# Fitting a minibinder to a greasy surface studded with arginines

The site on this DUF4267 domain-containing protein poses a mixed chemical problem. Its helices display aliphatic and aromatic side chains that favor burial, but among them sit arginines, whose charges need water or a polar partner. A binder has to cover the first group without stranding the second.

Target sequence: MEDRELATLLGWTRIGVGAAFVMAPAKTSKLWMGENVDSVFTRMAGRTLGARDLALGVGLLTAIRRDSPARGWLEAGVLADSVDTFSATVGLRRLPKIRSLLFIAAGAGSVVAGRRLTGSGDLA

The starting design is a 63-residue minibinder that lays its second and third helices across the site.

Starting sequence: MIEELLRSDDPIDFGKGLKLFAASVTVPVVAERIRAEEDPEVREEAERVFRAGLRAADEDLND

Computed backbone of the complex, before any changes:
């Protein structure tokens, strides 16, 4: 997969995840945490993380479309995905193991893709 | 408050604490990425969706 195509896929993935968290934070959070997580804090935290992912995805895609340097957006995305993956790994202590492992795998895959893209320099 | 959630015996509180931790670390980094962006169209589009999502989060707190 070409770097530009991989970066475009990464960007759309972030928009999709971000939109899910902004629009349905309790339902999206249920996928990770399990049953009955609907609270003010769950909605607020979910929408805030969703806003983060929307900005990262839109920033990356717009930079690609405008042929502007995308490296900063890729690096910020790697950081966000790394922190998310760390949190999901810590979550294995007390949260549903299968759901946590799925989130860890998705986060790790995103980190690997982002590091590859930043390491290549093609989108700088 | 994050510390209280992470120390709770309730797994749901633990999950809330982890999400708030992730937001507290990474959301400011994204805000700075937007501010540092030199291409005004990239900056405006990212800021528009960022503010929309944060506005939705803020409205939850005021309910």
């Amino acid at each position: 997969m070409e770097d530009r195509e991989l970066a475009t896929l990464l960007g759309w993935t972030r928009i999709g995840v971000g939109a899910a968290f902004v629009m349905a934070p309790a339902k999206t959070s249920k996928l990770w945490m399990g049953e009955n997580v609907d609270s003010v804090f769950t909605r607020m935290a979910g929408r805030t993380l969703g806003a983060r992912d929307l900005a990262l995805g839109v920033g990356l895609l717009t930079a690609i479309r405008r042929d502007s340097p995308a490296r900063g957006w890729l690096e910020a995305g790697v950081l966000a995905d790394s922190v998310d993956t760390f949190s999901a790994t810590v979550g294995l202590r007390r949260l549903p193991k299968i759901r946590s492992l799925l989130f860890i795998a998705a986060g790790a895959g995103s980190v690997v893709a982002g590091r590859r893209l930043t390491g290549s320099g093609d989108l700088a | 408050m994050i510390e209280e959630l992470l120390r709770s015996d309730d797994p749901i509180d633990f999950g809330k604490g982890l999400k708030l931790f992730a937001a507290s670390v990474t959301v400011p980094v994204v805000a700075e990425r937007i501010r540092a962006e030199e291409d005004p169209e990239v900056r405006e589009e990212a800021e528009r969706v960022f503010r929309a999502g944060l506005r939705a989060a803020d409205e939850d707190l005021n309910d």

All structures and binding outcomes here are computed predictions, not laboratory measurements. Each mutant is built on the running best, initially the starting design, and compared with it. Replaced residues always belong to the binder.

## Alanine in place of Phe14, phenylalanine in place of Leu18

In helix 2, Phe14 lies against target Val90, Gly91, Arg93 and Arg94, while Leu18 meets target Trp32, Ser87 and Val90. Is predicted binding up, down or flat after both replacements?

Flat. Ala14 keeps only target Arg94, while Phe18 reaches target Met33, Asp84, Ser87, Ala88 and Phe103. One ring may compensate for the other, but neither replacement is kept.

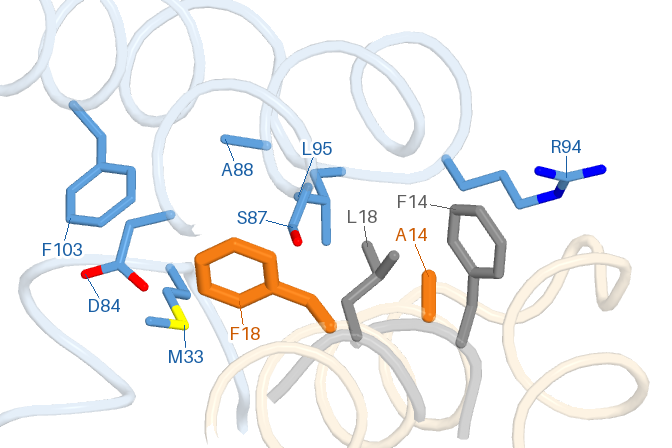
Positions 14 and 18 become alanine and phenylalanine near target Arg94 and Phe103, with old side chains gray, new ones orange and target residues blue. The close-ups each come from a single predicted structure, whose polar contacts are dashed; a bond that most other predictions lack is treated as absent in the text.

## Threonine in place of Ala23

Ala23, midway along helix 2, touches target Leu49. Is the threonine mutant worth synthesizing for tighter binding?

Probably not, as predicted binding looks unchanged. Thr23 rests on target Thr48 instead, apparently an even trade, and alanine stays.

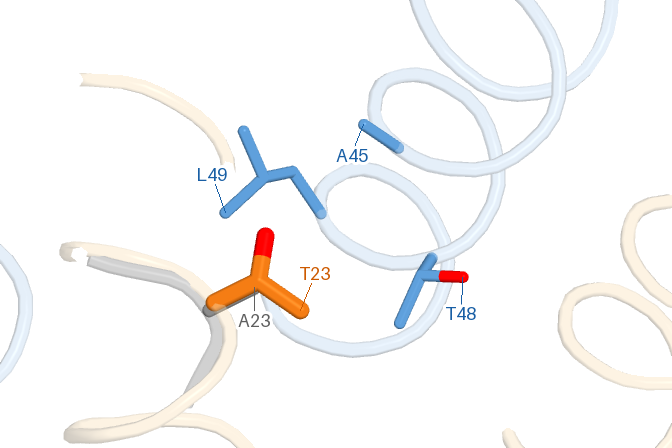
Threonine replaces Ala23 near target Ala45, Thr48 and Leu49.

## Phenylalanine in place of Ile12

Early in helix 2, Ile12 leans on Val37 in a target loop. Does phenylalanine leave modelled binding increased, decreased or unchanged?

Unchanged. The ring adds target Glu35, but contacts lost elsewhere may cancel the gain. Isoleucine remains.

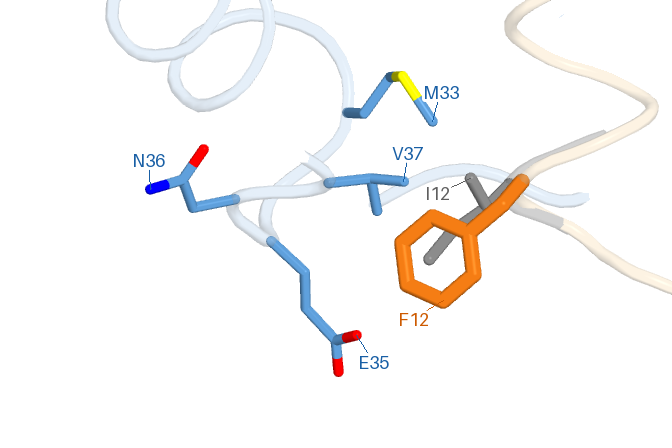
Phenylalanine replaces Ile12 beside target Glu35 and Val37.

## Tyrosine in place of Val42, aspartate in place of Glu45

In helix 3, Val42 nestles among target Gly59, Thr62, Ala63 and Trp73, while Glu45 grazes target Val58 and Thr62. Does predicted binding rise, fall or hold?

It falls, and the pair is dropped. Tyr42 hydrogen-bonds to target Ser68 but leaves Gly59, Ala63 and Trp73, and binder Glu37 also loses that tryptophan. Asp45 remains peripheral. Tyrosine may be too large for the valine's niche, although the two replacements are not tested separately.

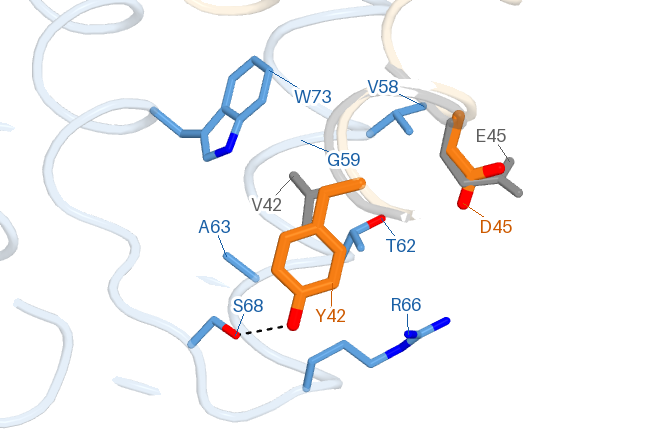
Tyrosine replaces Val42 and aspartate replaces Glu45 near target Thr62, Ser68 and Trp73.

## Alanine in place of Glu37

From the loop between helices 2 and 3, Glu37 lies against target Trp73 and hydrogen-bonds to it. Would the alanine mutant be worth making?

Probably not, since computed binding is about the same. Ala37 scarcely reaches the tryptophan, suggesting that the hydrogen bond contributes little on balance. Glutamate is retained.

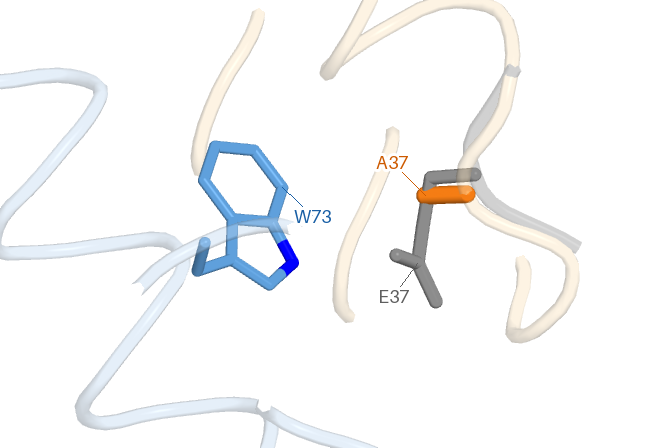
Alanine replaces Glu37 next to target Trp73.

## Asparagine in place of Leu18, glutamate in place of Asp60

Leu18 contacts target Trp32, Ser87 and Val90. Late in helix 3, Asp60 forms salt bridges with target Arg43 and Arg47. Is this mutant's expected binding stronger, weaker or unchanged?

Unchanged, so neither replacement carries forward. Asn18 keeps only target Ser87, while Glu60 preserves both bridges and adds target Met44. The effects may be small or may offset each other.

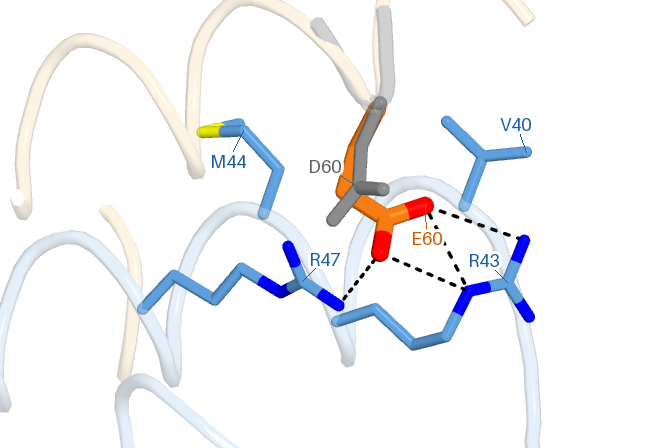
Glutamate replaces Asp60 among target Arg43, Met44 and Arg47.

## Leucine in place of Ile12

Ile12 still sits against target Val37. Does moving its side-chain branch send predicted binding up or down, or leave it flat?

It stays flat. Leu12 holds that contact and adds target Met33, probably serving as an equivalent greasy patch. Isoleucine stays.

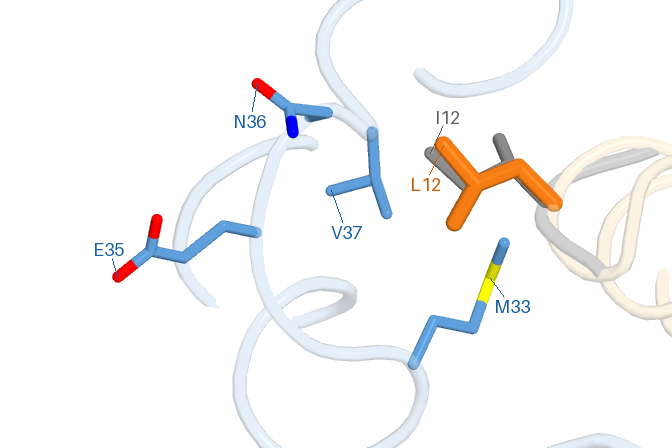
Leucine replaces Ile12 near target Met33 and Val37.

## Methionine in place of Phe21, alanine in place of Leu61

Phe21 in helix 2 meets target Phe86, and Leu61 at the end of helix 3 meets target Met44. Does this double mutant merit synthesis?

Probably not, because modelled binding holds steady. Both new residues keep the old partners, so these contacts seem undemanding about shape. The running best stands.

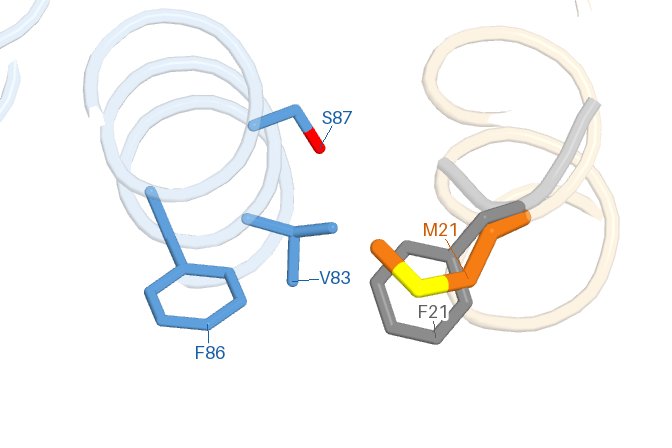
Methionine replaces Phe21 beside target Val83, Phe86 and Ser87.

## Aspartate in place of Pro11, methionine in place of Lys19

Pro11 opens helix 2 and only brushes target Arg94 and Leu95. Lys19 hydrogen-bonds to target Ser29 and lies along Trp32 and Leu49. Is predicted binding increased, decreased or unchanged?

Increased, and this mutant becomes the running best. Asp11 forms a salt bridge with target Arg94, which also gains hydrogen bonds to the backbone of binder Asp9 and Asp10. Met19 settles against target Ser29, Trp32, Ala45 and Leu49.

Both changes make chemical sense: one gives an arginine a partner, and the other removes a charge from largely nonpolar surroundings. Since they arrive together, neither can claim the credit alone.

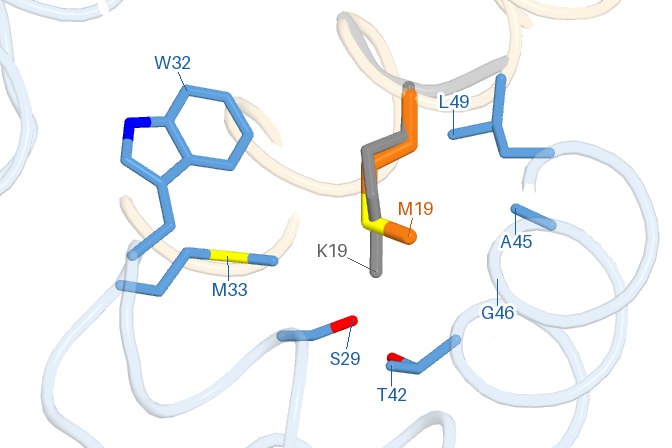
Methionine replaces Lys19 among target Ser29, Trp32, Ala45 and Leu49.

## Methionine in place of Ala46

Ala46, in helix 3, touches target Trp73. With a longer side chain here, is computed binding up, down or flat?

Down, so alanine stays. Met46 adds target Ala55, Val58 and Gly59, but binder Arg33, Glu37 and Asp39 lose packing against target Ala76, Trp73 and Arg66, respectively. The extra bulk may wedge this end of the interface apart.

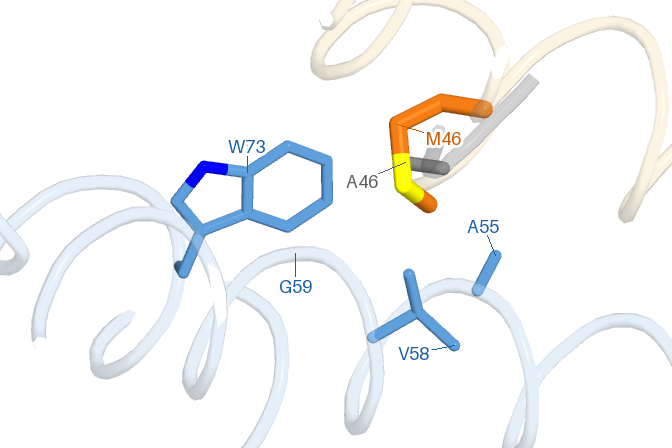
Methionine replaces Ala46 near target Ala55, Val58, Gly59 and Trp73.

## Leucine in place of Ile12, now beside Asp11

In the running best, Ile12 contacts target Met33, Glu35 and Val37. Is the leucine mutant worth making in this setting?

Probably not, as expected binding is much the same. Leu12 keeps target Glu35 and Val37 and is not adopted. The position appears to accept various hydrophobic shapes.

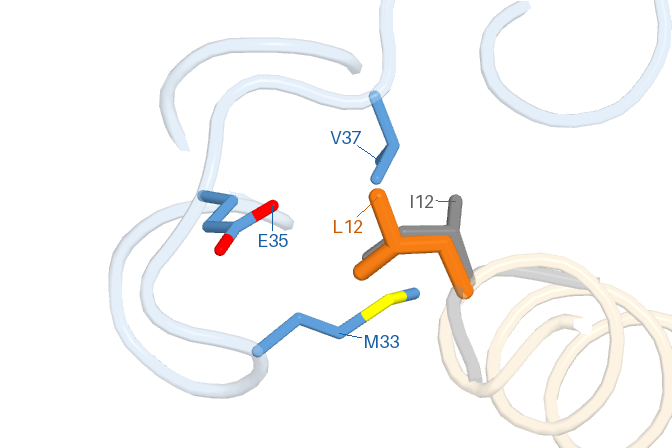
Leucine replaces Ile12 alongside target Met33, Glu35 and Val37.

## Aspartate in place of Glu37

Glu37 still rests on target Trp73 and hydrogen-bonds to it. Does a shorter acid strengthen predicted binding, weaken it or leave it unchanged?

It leaves it unchanged. Asp37 keeps the hydrogen bond without the packing, and binder Asp39 loses its hydrogen bond to target Ser68. As with alanine, little seems to depend on this side chain. Glutamate remains.

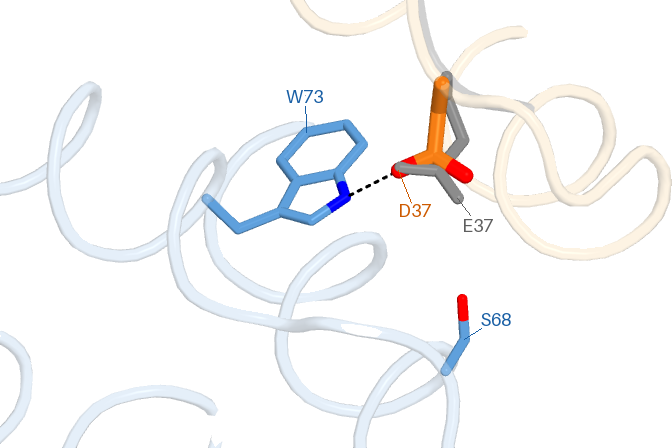
Aspartate replaces Glu37 near target Ser68 and Trp73.

## Serine in place of Asp60

Asp60 pairs its charge with target Arg43 and Arg47. Does modelled binding rise, fall or hold with a small, neutral serine?

It rises, and Ser60 joins the running best. It hydrogen-bonds to target Arg47 and fits against Arg43 and Met44, while binder Ala57 gains target Thr48.

Exposed salt bridges often yield little once the cost of shedding water is paid, and serine may let the helix seat better. That would fit the earlier glutamate mutant, which keeps both bridges without a predicted gain.

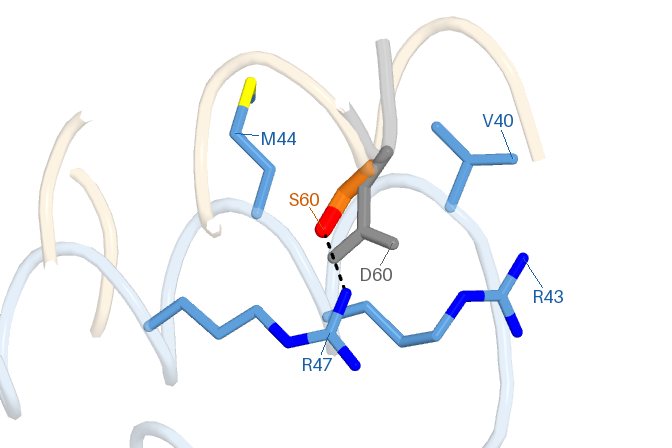
Serine replaces Asp60 among target Arg43, Met44 and Arg47.

## Threonine in place of Lys16

Lys16 reaches from helix 2 to hydrogen-bond with target Ser39. Is the threonine mutant worth synthesizing for tighter binding?

Likely yes: predicted binding improves, and Thr16 is carried forward. It touches target Phe41 and hydrogen-bonds to Thr42, while binder Leu20 gains target Met44. Threonine offers both a methyl and a hydroxyl, which may suit this mixed patch while sacrificing less flexibility than lysine.

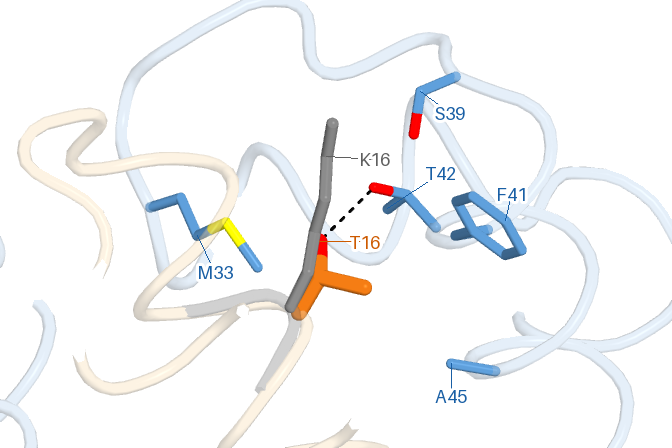
Threonine replaces Lys16 near target Ser39, Phe41 and Thr42.

## Leucine in place of Ala22

Ala22, in helix 2, makes only glancing contact with target Leu49, Arg52, Val83, Asp84 and Ser87. With leucine, is computed binding increased, decreased or unchanged?

Decreased, so alanine remains. Leu22 presses on target Leu49, Asp84 and Ser87, but binder Leu18, Leu20 and Phe21 lose target Ser87, Met44 and Phe86, respectively. The gap is probably too tight, and perhaps too polar, for leucine.

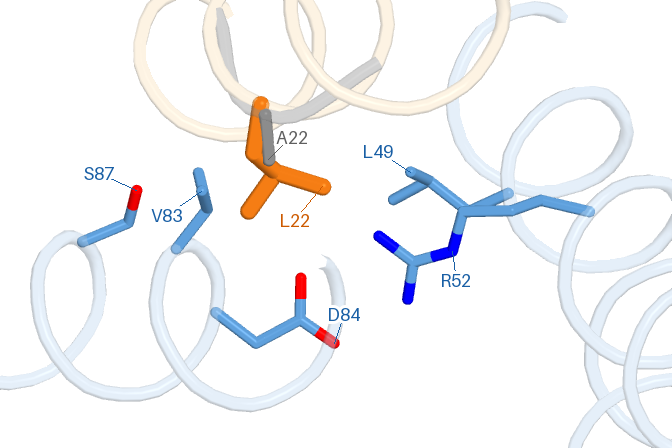
Leucine replaces Ala22 amid target Leu49, Asp84 and Ser87.

## Glutamine in place of Glu41, asparagine in place of Ala57

Glu41 begins helix 3 with a salt bridge to target Arg66. Farther along, Ala57 sits against target Arg47 and Thr48. Is predicted binding up, down or flat?

Down, and both replacements are discarded. Gln41 touches the arginine without a salt bridge. Asn57 hydrogen-bonds to target Thr48 and the backbone of Met44, but binder Ser60 loses its packing. Lost charge pairing, crowding or both could be responsible.

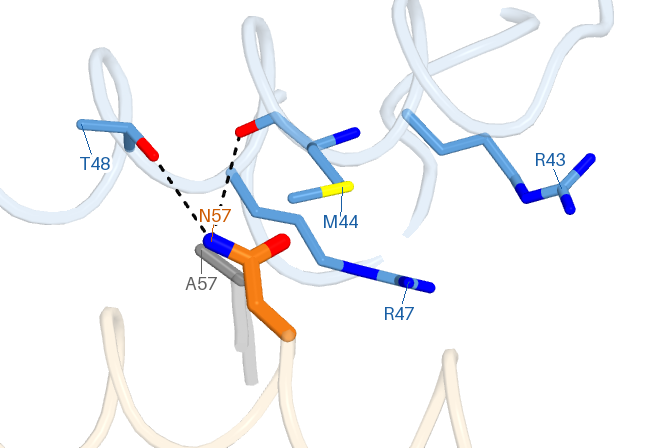
Asparagine replaces Ala57 beside target Met44, Arg47 and Thr48.

## Tyrosine in place of Phe21

Phe21 lies against target Phe86. Would adding a hydroxyl give a mutant worth making?

Probably not, as modelled binding looks the same. Tyr21 keeps the contact, and its hydroxyl appears to add nothing. Phenylalanine stays.

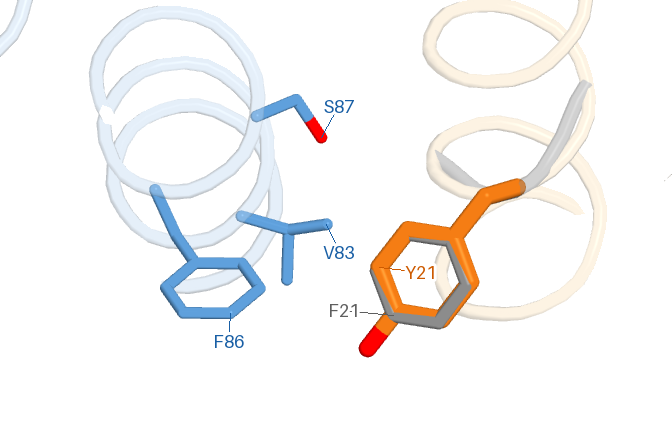
Tyrosine replaces Phe21 near target Val83, Phe86 and Ser87.

## What this target wants from a binder

The best design overall combines Asp11, Thr16, Met19 and Ser60. It is predicted to bind far better than the starting design, and its interface is modelled with confidence.

Final sequence: MIEELLRSDDDIDFGTGLMLFAASVTVPVVAERIRAEEDPEVREEAERVFRAGLRAADESLND

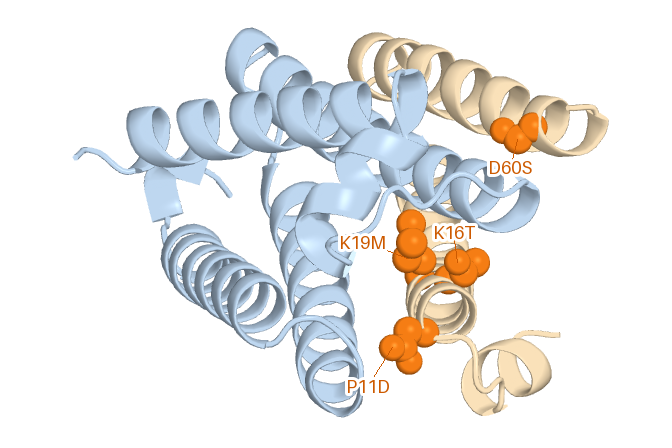
The final complex has the target in pale blue and the binder in pale orange, with side chains that differ from the start as orange spheres.

The predictions favor a largely nonpolar face on two helices. Binder Met19 and Leu20 cover target Trp32, Met44, Ala45 and Leu49, while binder Ile34, Val42 and Ala46 gather around target Trp73. Between these patches, binder Thr26, Val30 and Phe50 surround target Arg52, though no mutant tests them.

Toward the edges, the favored design places acids at binder positions 11, 39 and 41, facing target Arg94 and Arg66. The benefit of Asp11 is seen only together with Met19. The clearest individual preferences are for short hydroxyl side chains: threonine at 16, and serine at 60 even though it faces arginines. Binder positions 12 and 21 accept several bulky residues, and 37 tolerates shortening.

What the predictions disfavor is added bulk where small residues already face the target's helices. Every mutant that enlarges binder Ala22, Val42, Ala46 or Ala57 is predicted to bind worse, with the cleanest evidence at 22 and 46, which change alone. In each case the larger side chain makes new contacts while its neighbors lose theirs.